User: The target is the purine-binding chemotaxis protein CheW from Hyphomicrobiales, with this sequence: MNASGHIAASGQEAADIIAFQLGEEAFCVRTTRVREIRGWIPCMPLPKSPPDVMGVINLRGAVIPIVDLSLRLGLSQTQANERSAIIVTETADKVVGLLVDRVTDMLNISLRDIQPVPAAGGAMARACAEGILTVGDGMICFLDLDAIFAGDGASWAA

The starting design is a 64-residue minibinder: SGEHLVIVFFKPNVVKAFVFEPGKNLAKLIVPRTPENTKKLYEEARRILKDMGVKEYEFVDIRQ

Backbone model:
């Protein structure tokens, strides 16, 4: 049996991810959290929203809040352009569009390849990431969307 | 919603396409990046969607 695969090998777990960039940094989220990906479109601003909440868009009748993910993670503000994208994601209790600089790939990865965030890493990295994934020569930060959006008020969420 | 997408990544040497529905990648196509192969990739993606009975879908082209 060449199938090291079905019963005894059920311990190998894989996930499909969408990889994207914020500036020069690479990140990913699980496809199971993604409803769709679309090109950047301008938002309708919300009064008194946090700086990283850009506003809302109307997506086929649904009002979807858009977050500048780079700002949310403590990086530079995104300068949206025609390469920018919105990743519409589902967190524990809300749907949020993530403004990113560009989407780069969809990959299937082994969960065994995800390494813990180093203890020397900043508190934000430990709070926002499930771990670090190495692909080729690069590193991709595997985001924890539920952690990133925990505690947000529902008034701006769809 | 249950919209289907074909997400097309234009890499330096290959073009990848993924037939996608919310939360799930249904099919993957990879070809060397030439105009002819790219055209065939789009045609194959449409054929896959037709065979699945999908009538409404959108292409999302992602260029590097």
């Amino acid at each position: 049996m060449n199938a090291s695969g079905h019963i005894a090998a059920s311990g190998q777990e894989a996930a499909d991810i969408i990889a994207f960039q914020l500036g020069e940094e690479a990140f990913c989220v699980r496809t199971t959290r993604v409803r769709e990906i679309r090109g950047w479109i301008p938002c309708m601003p919300l009064p008194k929203s946090p700086p990283d909440v850009m506003g809302v868009i109307n997506l086929r009748g649904a009002v979807i809040p858009i977050v500048d993910l780079s700002l949310r993670l403590g990086l530079s503000q995104t300068q949206a352009n025609e390469r920018s994208a919105i990743i519409v994601t589902e967190t524990a209790d809300k749907v949020v569009g993530l403004l990113v600089d560009r989407v780069t790939d969809m990959l299937n990865i082994s969960l065994r390849d995800i390494q813990p965030v180093p203890a020397a890493g900043g508190a934000m990295a430990r709070a926002c990431a499930e771990g670090i994934l190495t692909v080729g020569d690069g590193m991709i930060c595997f985001l924890d969307l539920d952690a990133i959006f925990a505690g947000d008020g529902a008034s701006w969420a769809a | 919603s249950g919209e289907h997408l074909v997400i097309v990544f234009f890499k330096p040497n290959v073009v990848k396409a993924f037939v996608f529905e919310p939360g799930k990648n249904l099919a993957k196509l990879i070809v060397p990046r030439t105009p002819e192969n790219t055209k065939k990739l789009y045609e194959e993606a449409r054929r896959i969607l037709k065979d699945m009975g999908v009538k409404e879908y959108e292409f999302v082209d992602i260029r590097q």

How does it sit on the target?

Expert: Every structure here, and every gain, loss or tie in binding, is a computed estimate rather than a measurement. The binder lays its strands against a site made mostly of target strands. Binder F9 covers target V103 through M106, while binder F18, F20 and N25 gather around M106, with F20 also reaching T31 and V34. Binder G23 makes a backbone hydrogen bond with target V34. Binder K11 and K16 form salt bridges with target D105, and binder E3 with target R60.

User: Binder P22, in a loop, only grazes target V34 and R35. What does P22W do?

Expert: The mutant is predicted to bind worse than the starting design, which remains the baseline. No reliable pose emerges. Proline may help shape this loop, or tryptophan may be too bulky.

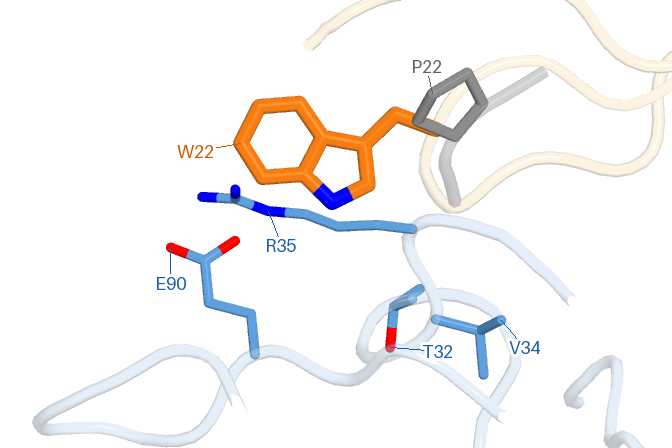
P22W near target V34 and R35, with the old side chain gray, the new one orange and target residues blue. Only one of the repeated predictions is pictured each time, with dashes for its possible hydrogen bonds; the text follows the consensus of the predictions, so the two can differ.

User: Loop residue K11 pairs with target D105 and hydrogen-bonds to the T104 backbone. What about K11E?

Expert: Predicted affinity rises, and this mutant becomes the baseline. The pose shifts, and E11 forms a salt bridge with target R102. Binder K16 trades its D105 pairing for the T104 backbone bond, and binder I7 comes to rest on target I37. The reversed charge probably favors a new seating with a positive partner.

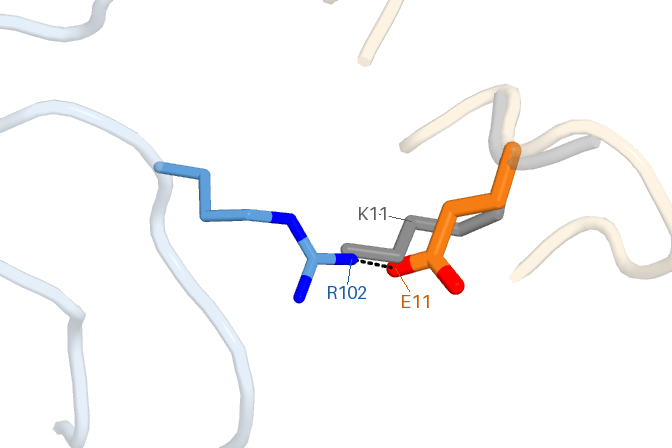
K11E beside target R102, with the old binder overlaid on the new pose.

User: I7, on the binder's first strand, now rests on target I37. How does I7L fare?

Expert: It is predicted to bind more weakly, so I7 stays. The leucine meets target V103 instead, and the shifted binder loses the bond from its K16 to target T104. Isoleucine branches next to the backbone, which may suit both the strand and the fit against I37.

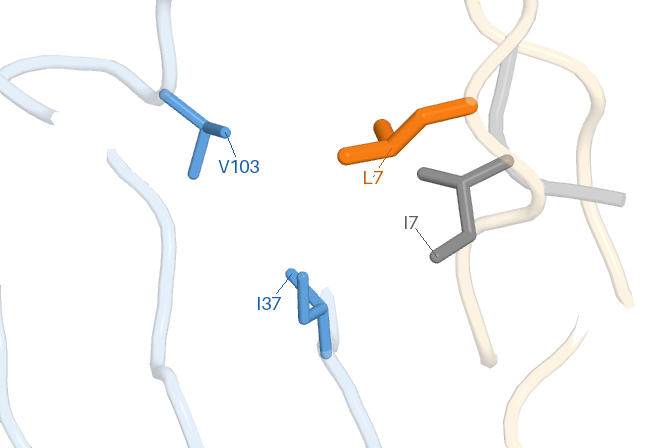
I7L with target I37 and V103.

User: The binder's C-terminal Q64 lies against target R102 and hydrogen-bonds to the V103 backbone. And Q64N?

Expert: The modelled interface deteriorates, and the baseline holds. The binder adopts a different pose, in which N64 has no lasting contact with the target. Asparagine keeps the amide but is a carbon shorter, perhaps too short to reach that backbone.

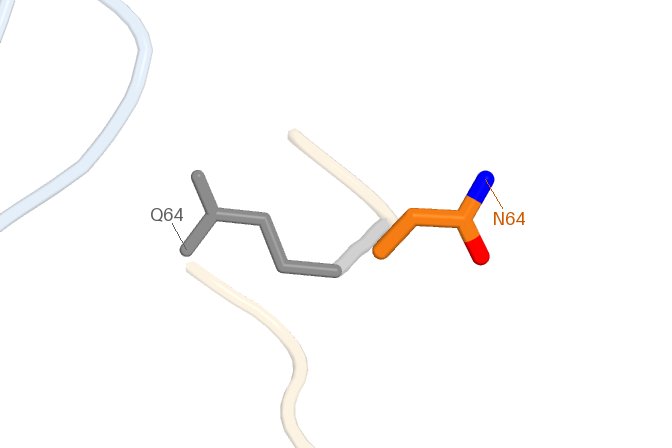
Q64N, with the old binder overlaid on the new pose and no target residue near enough to draw.

User: L26, on the binder's third strand, just brushes target M106. What happens with L26R?

Expert: Predicted affinity falls steeply, and L26 is kept. The mutant has no dependable pose. So faint a contact cannot explain the loss, though the leucine might support the binder's own fold.

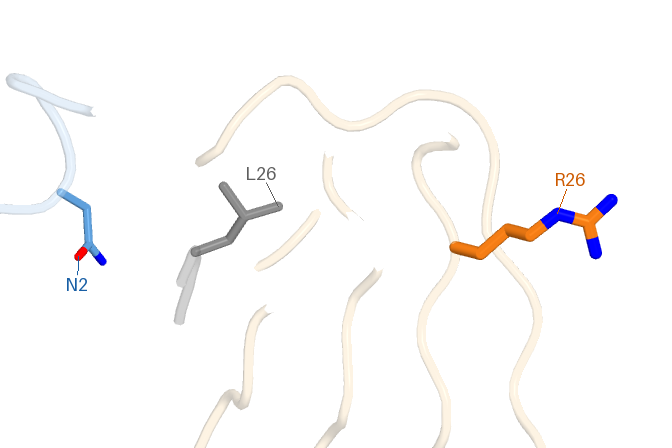
L26R near target N2, with the mutant overlaid on the earlier pose.

User: F18, on the binder's second strand, sits against target D105 and M106. Does F18Y change anything?

Expert: It is predicted to bind far worse and is set aside. No convincing placement is found. Tyrosine adds only a hydroxyl, so this spot may poorly accommodate a polar tip on the ring.

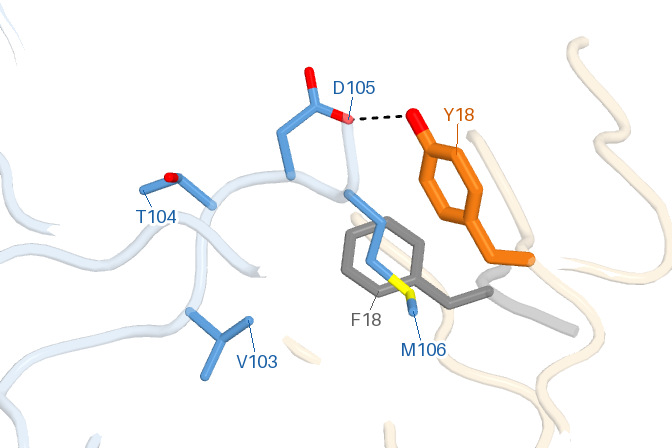
F18Y beside target V103 through M106.

User: On the same strand, F20 covers target T31, V34, R35 and E36. What about F20I?

Expert: This mutation is predicted to diminish binding greatly, leaving the baseline unchanged. The pose becomes uncertain. Isoleucine is still hydrophobic, but it probably lacks the reach to span this patch.

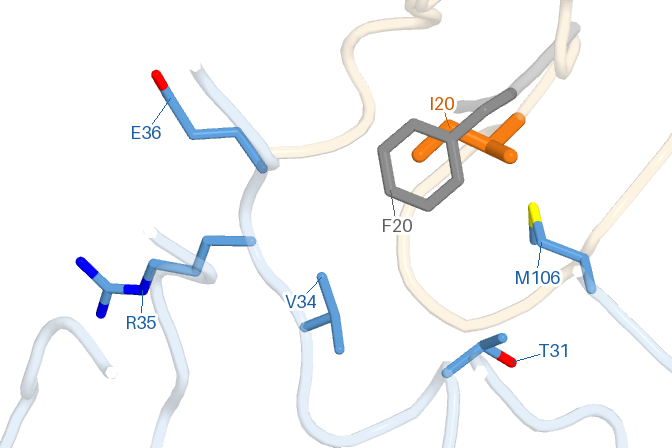
F20I among target T31, V34, R35, E36 and M106.

User: Third-strand K28 forms a salt bridge with target D105, lies along M106 and hydrogen-bonds to its backbone. How does K28Q do?

Expert: The mutant is predicted to bind much more weakly, so the lysine remains. There is no trustworthy pose. Glutamine can donate hydrogen bonds but has no charge to offer D105, which is probably part of the cost.

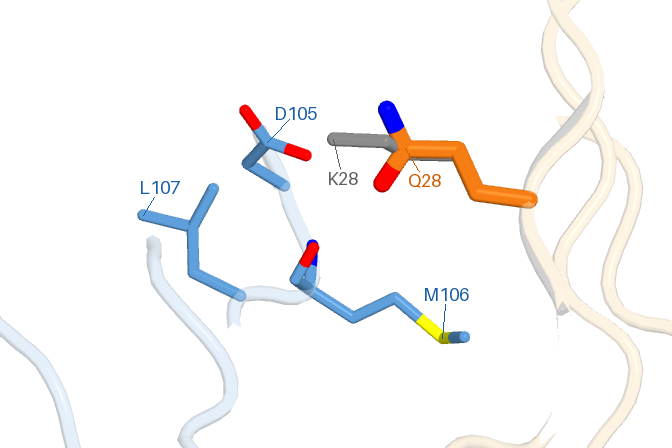
K28Q near target D105, M106 and L107, with the mutant overlaid on the earlier pose.

User: N25, also on that strand, touches target D16, T31 and M106, and its side chain hydrogen-bonds to T31 and the I17 and L107 backbones. What of N25L?

Expert: The modelled interface deteriorates severely, and N25 is retained. The binder finds no settled position. Leucine is similar in size but cannot make those side-chain bonds, so it would likely leave the target's polar groups without a partner.

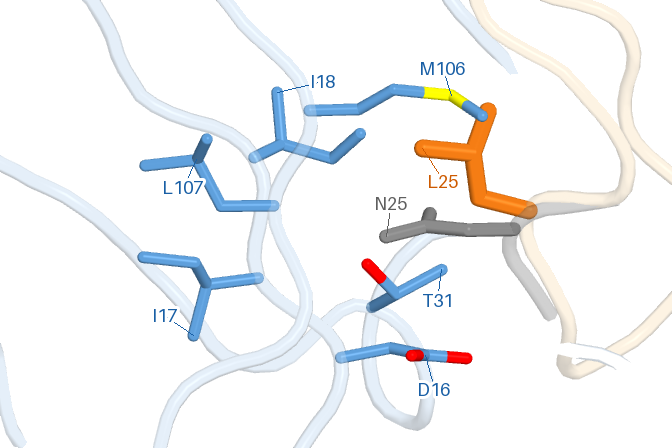
N25L near target D16, I17, T31, M106 and L107, with the mutant overlaid on the earlier pose.

User: L5, on the binder's first strand, leans on target E36. What does L5Q give?

Expert: It is predicted to boost binding greatly and joins K11E in the baseline. Q5 keeps the E36 contact and adds a hydrogen bond to the target's I37 backbone. Salt bridges also appear from binder E58 to target R38 and from binder R63 to target E82. The amide seems to satisfy an exposed strand backbone, as leucine cannot.

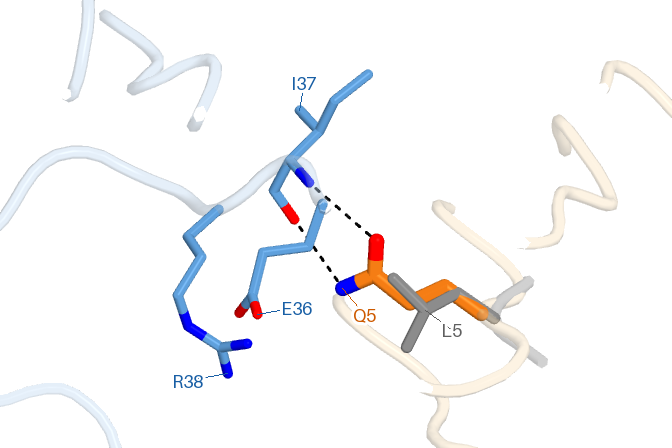
L5Q beside target E36, I37 and R38.

User: F18 still rests on target D105 and M106. What about F18S?

Expert: Predicted affinity falls, so the baseline keeps F18. Serine touches only M106, and the pose shifts, breaking the links from binder E11 to target R102 and from binder K16 to target T104. The ring's bulk probably helps hold the binder in register.

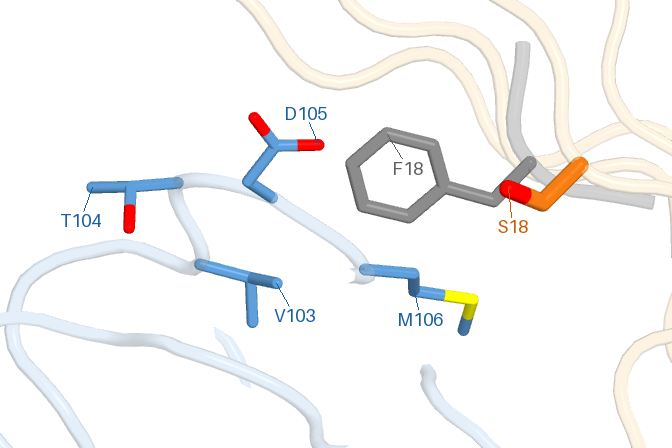
F18S beside target V103 through M106.

User: Its strand neighbor V19 hardly touches target M106. How does V19W fare?

Expert: It is predicted to bind far more weakly and is not carried forward. No credible pose results, and the contacts do not say why. Side chains alternate faces along a strand, so tryptophan here may crowd the binder's own interior.

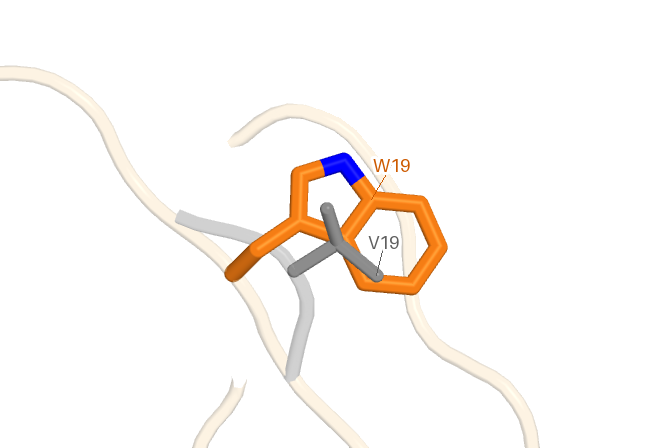
V19W, with the mutant overlaid on the earlier pose and no target residue near enough to draw.

User: In this baseline, F20 lies on target T31, V34 and R35. And F20R?

Expert: The mutant is predicted to bind more tightly and becomes the baseline, alongside K11E and L5Q. R20 lies against target V34 and M106 and hydrogen-bonds to the V34 backbone, although binder N25 loses touch with target D16. Arginine's long stem plausibly replaces some of the ring's packing while its tip adds a polar anchor.

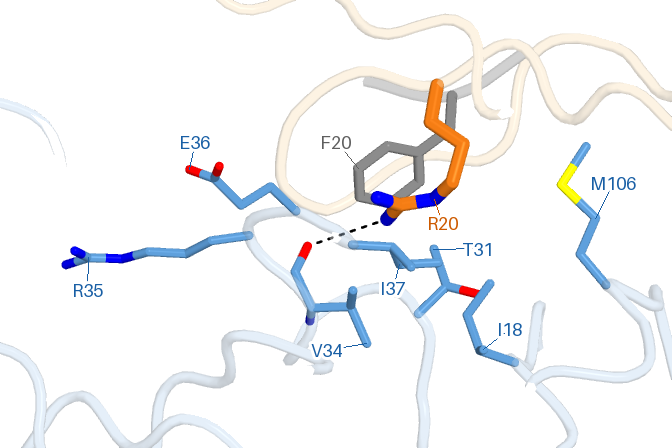
F20R among target T31, V34, R35, E36 and M106.

User: With R20 bonded to the target's V34 backbone and touching V34 and M106, what does R20H do?

Expert: It is predicted to bind worse, and R20 stays. Histidine still meets V34 but loses both the backbone bond and M106. As with isoleucine, the likely problem is reach.

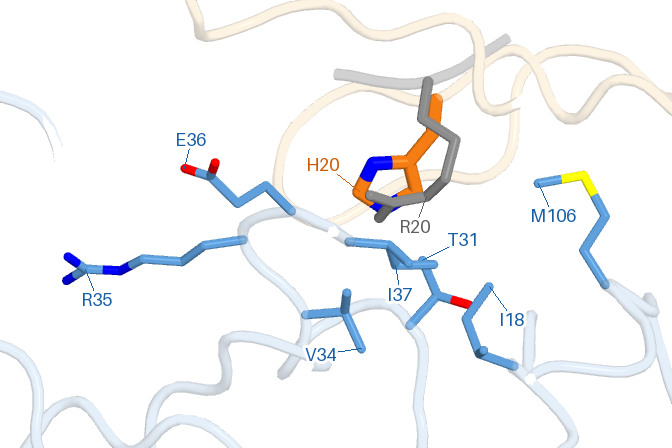
R20H among target T31, V34, R35, E36 and M106.

User: F9, on the binder's first strand, sits on target V103. What about F9Y?

Expert: Predicted affinity drops sharply, so F9 is kept. Y9 leaves V103, lies against target R102 and hydrogen-bonds to the R83 backbone, while binder Q64 loses its hold on R102 and V103. The hydroxyl appears to draw the ring off its hydrophobic seat, at a cost the new bond does not repay.

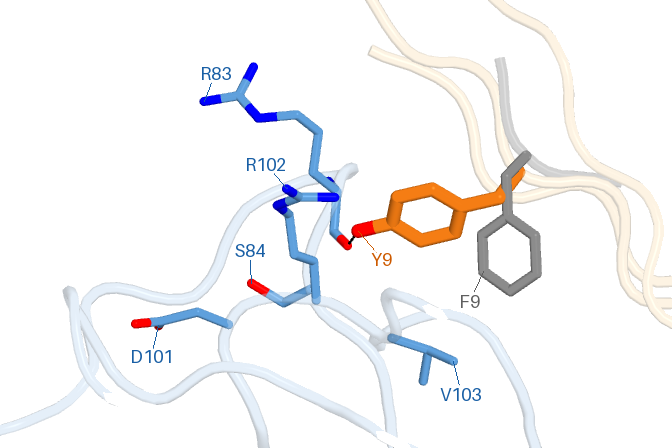
F9Y with target R83, R102 and V103.

User: F18 contacts target D105 and M106 in this baseline too. What does F18Y do alongside Q5 and R20?

Expert: Again it is predicted to diminish binding greatly, and the baseline stands. This time there is a pose, with Y18 hydrogen-bonding to target D105 and the M106 backbone. However, binder K28 loses its bond to that same backbone, and binder N25 loses its bond to target I17. The hydroxyl may be competing with an existing network instead of extending it.

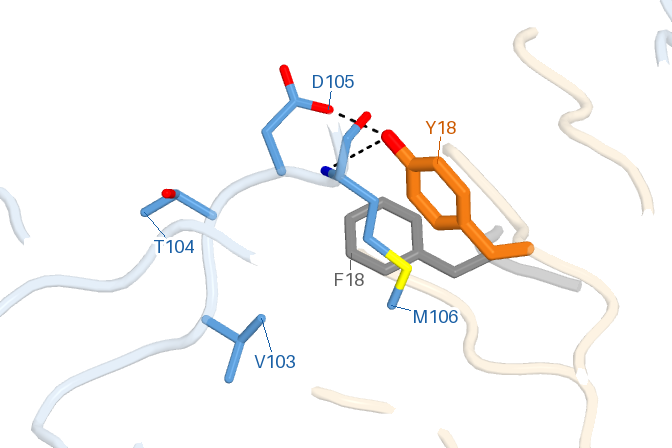
F18Y beside target V103 through M106.

User: I7 still lies on target I37. How does I7V compare?

Expert: Predicted affinity is essentially unchanged, and the baseline keeps I7. Valine preserves the I37 contact, while binder K16 moves near the like-charged target R102. Valine shares isoleucine's branching and leucine does not, which suggests that shape matters more here than size.

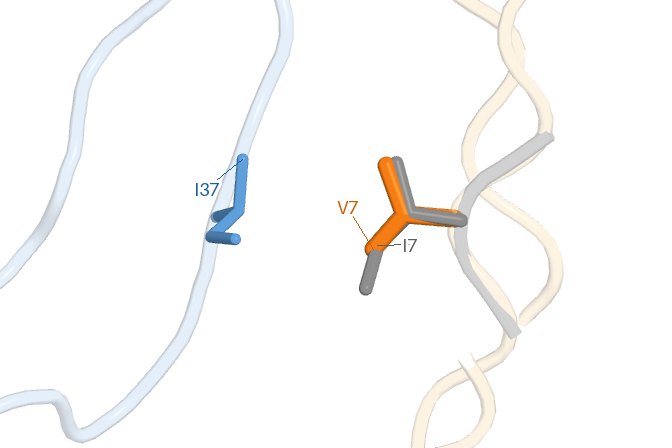
I7V against target I37.

User: V19 still only skims target M106. What about V19I?

Expert: The mutant is predicted to bind about as well as the baseline, which keeps V19. Isoleucine also just grazes M106. The position seems to accept a small increase in size, though not one as large as tryptophan.

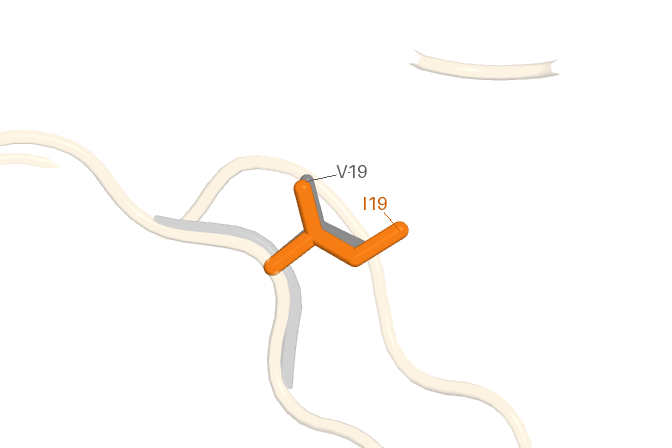
V19I, with no target residue near enough to draw.

User: Which design comes out best overall?

Expert: The one carrying L5Q, K11E and F20R. It is predicted to bind far better than the starting design, and its interface is modelled with confidence.

Its sequence is: SGEHQVIVFFEPNVVKAFVREPGKNLAKLIVPRTPENTKKLYEEARRILKDMGVKEYEFVDIRQ

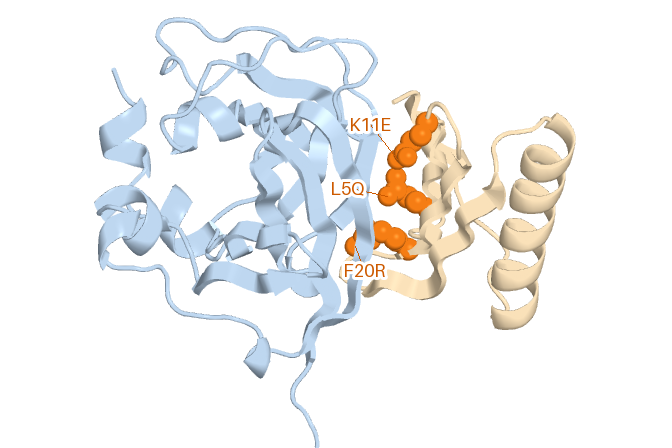
The final complex, with the target pale blue, the binder pale orange and the side chains that differ from the start as orange spheres.

User: What does this target want from a binder?

Expert: The predictions favor hydrophobic contacts surrounded by polar side chains that reach the target's backbone. For packing, they prefer phenylalanine at binder position 9 on target V103, phenylalanine at 18 on D105 and M106, and isoleucine or valine at 7 on I37.

For hydrogen bonds, they favor binder Q5 reaching the backbone of target I37, R20 that of V34, Q64 that of V103, and N25 both T31 and the I17 backbone. For charge, they favor binder E11 facing target R102 and binder K28 facing target D105.

They argue against tyrosine at binder positions 9 and 18, even when it makes new hydrogen bonds, and against shorter side chains at 18, 20 and 64. They also disfavor removing the amide at 25 or the charge at 28. Light contact does not make a position free to change: tryptophan at 19 or 22 and arginine at 26 are all predicted to weaken binding.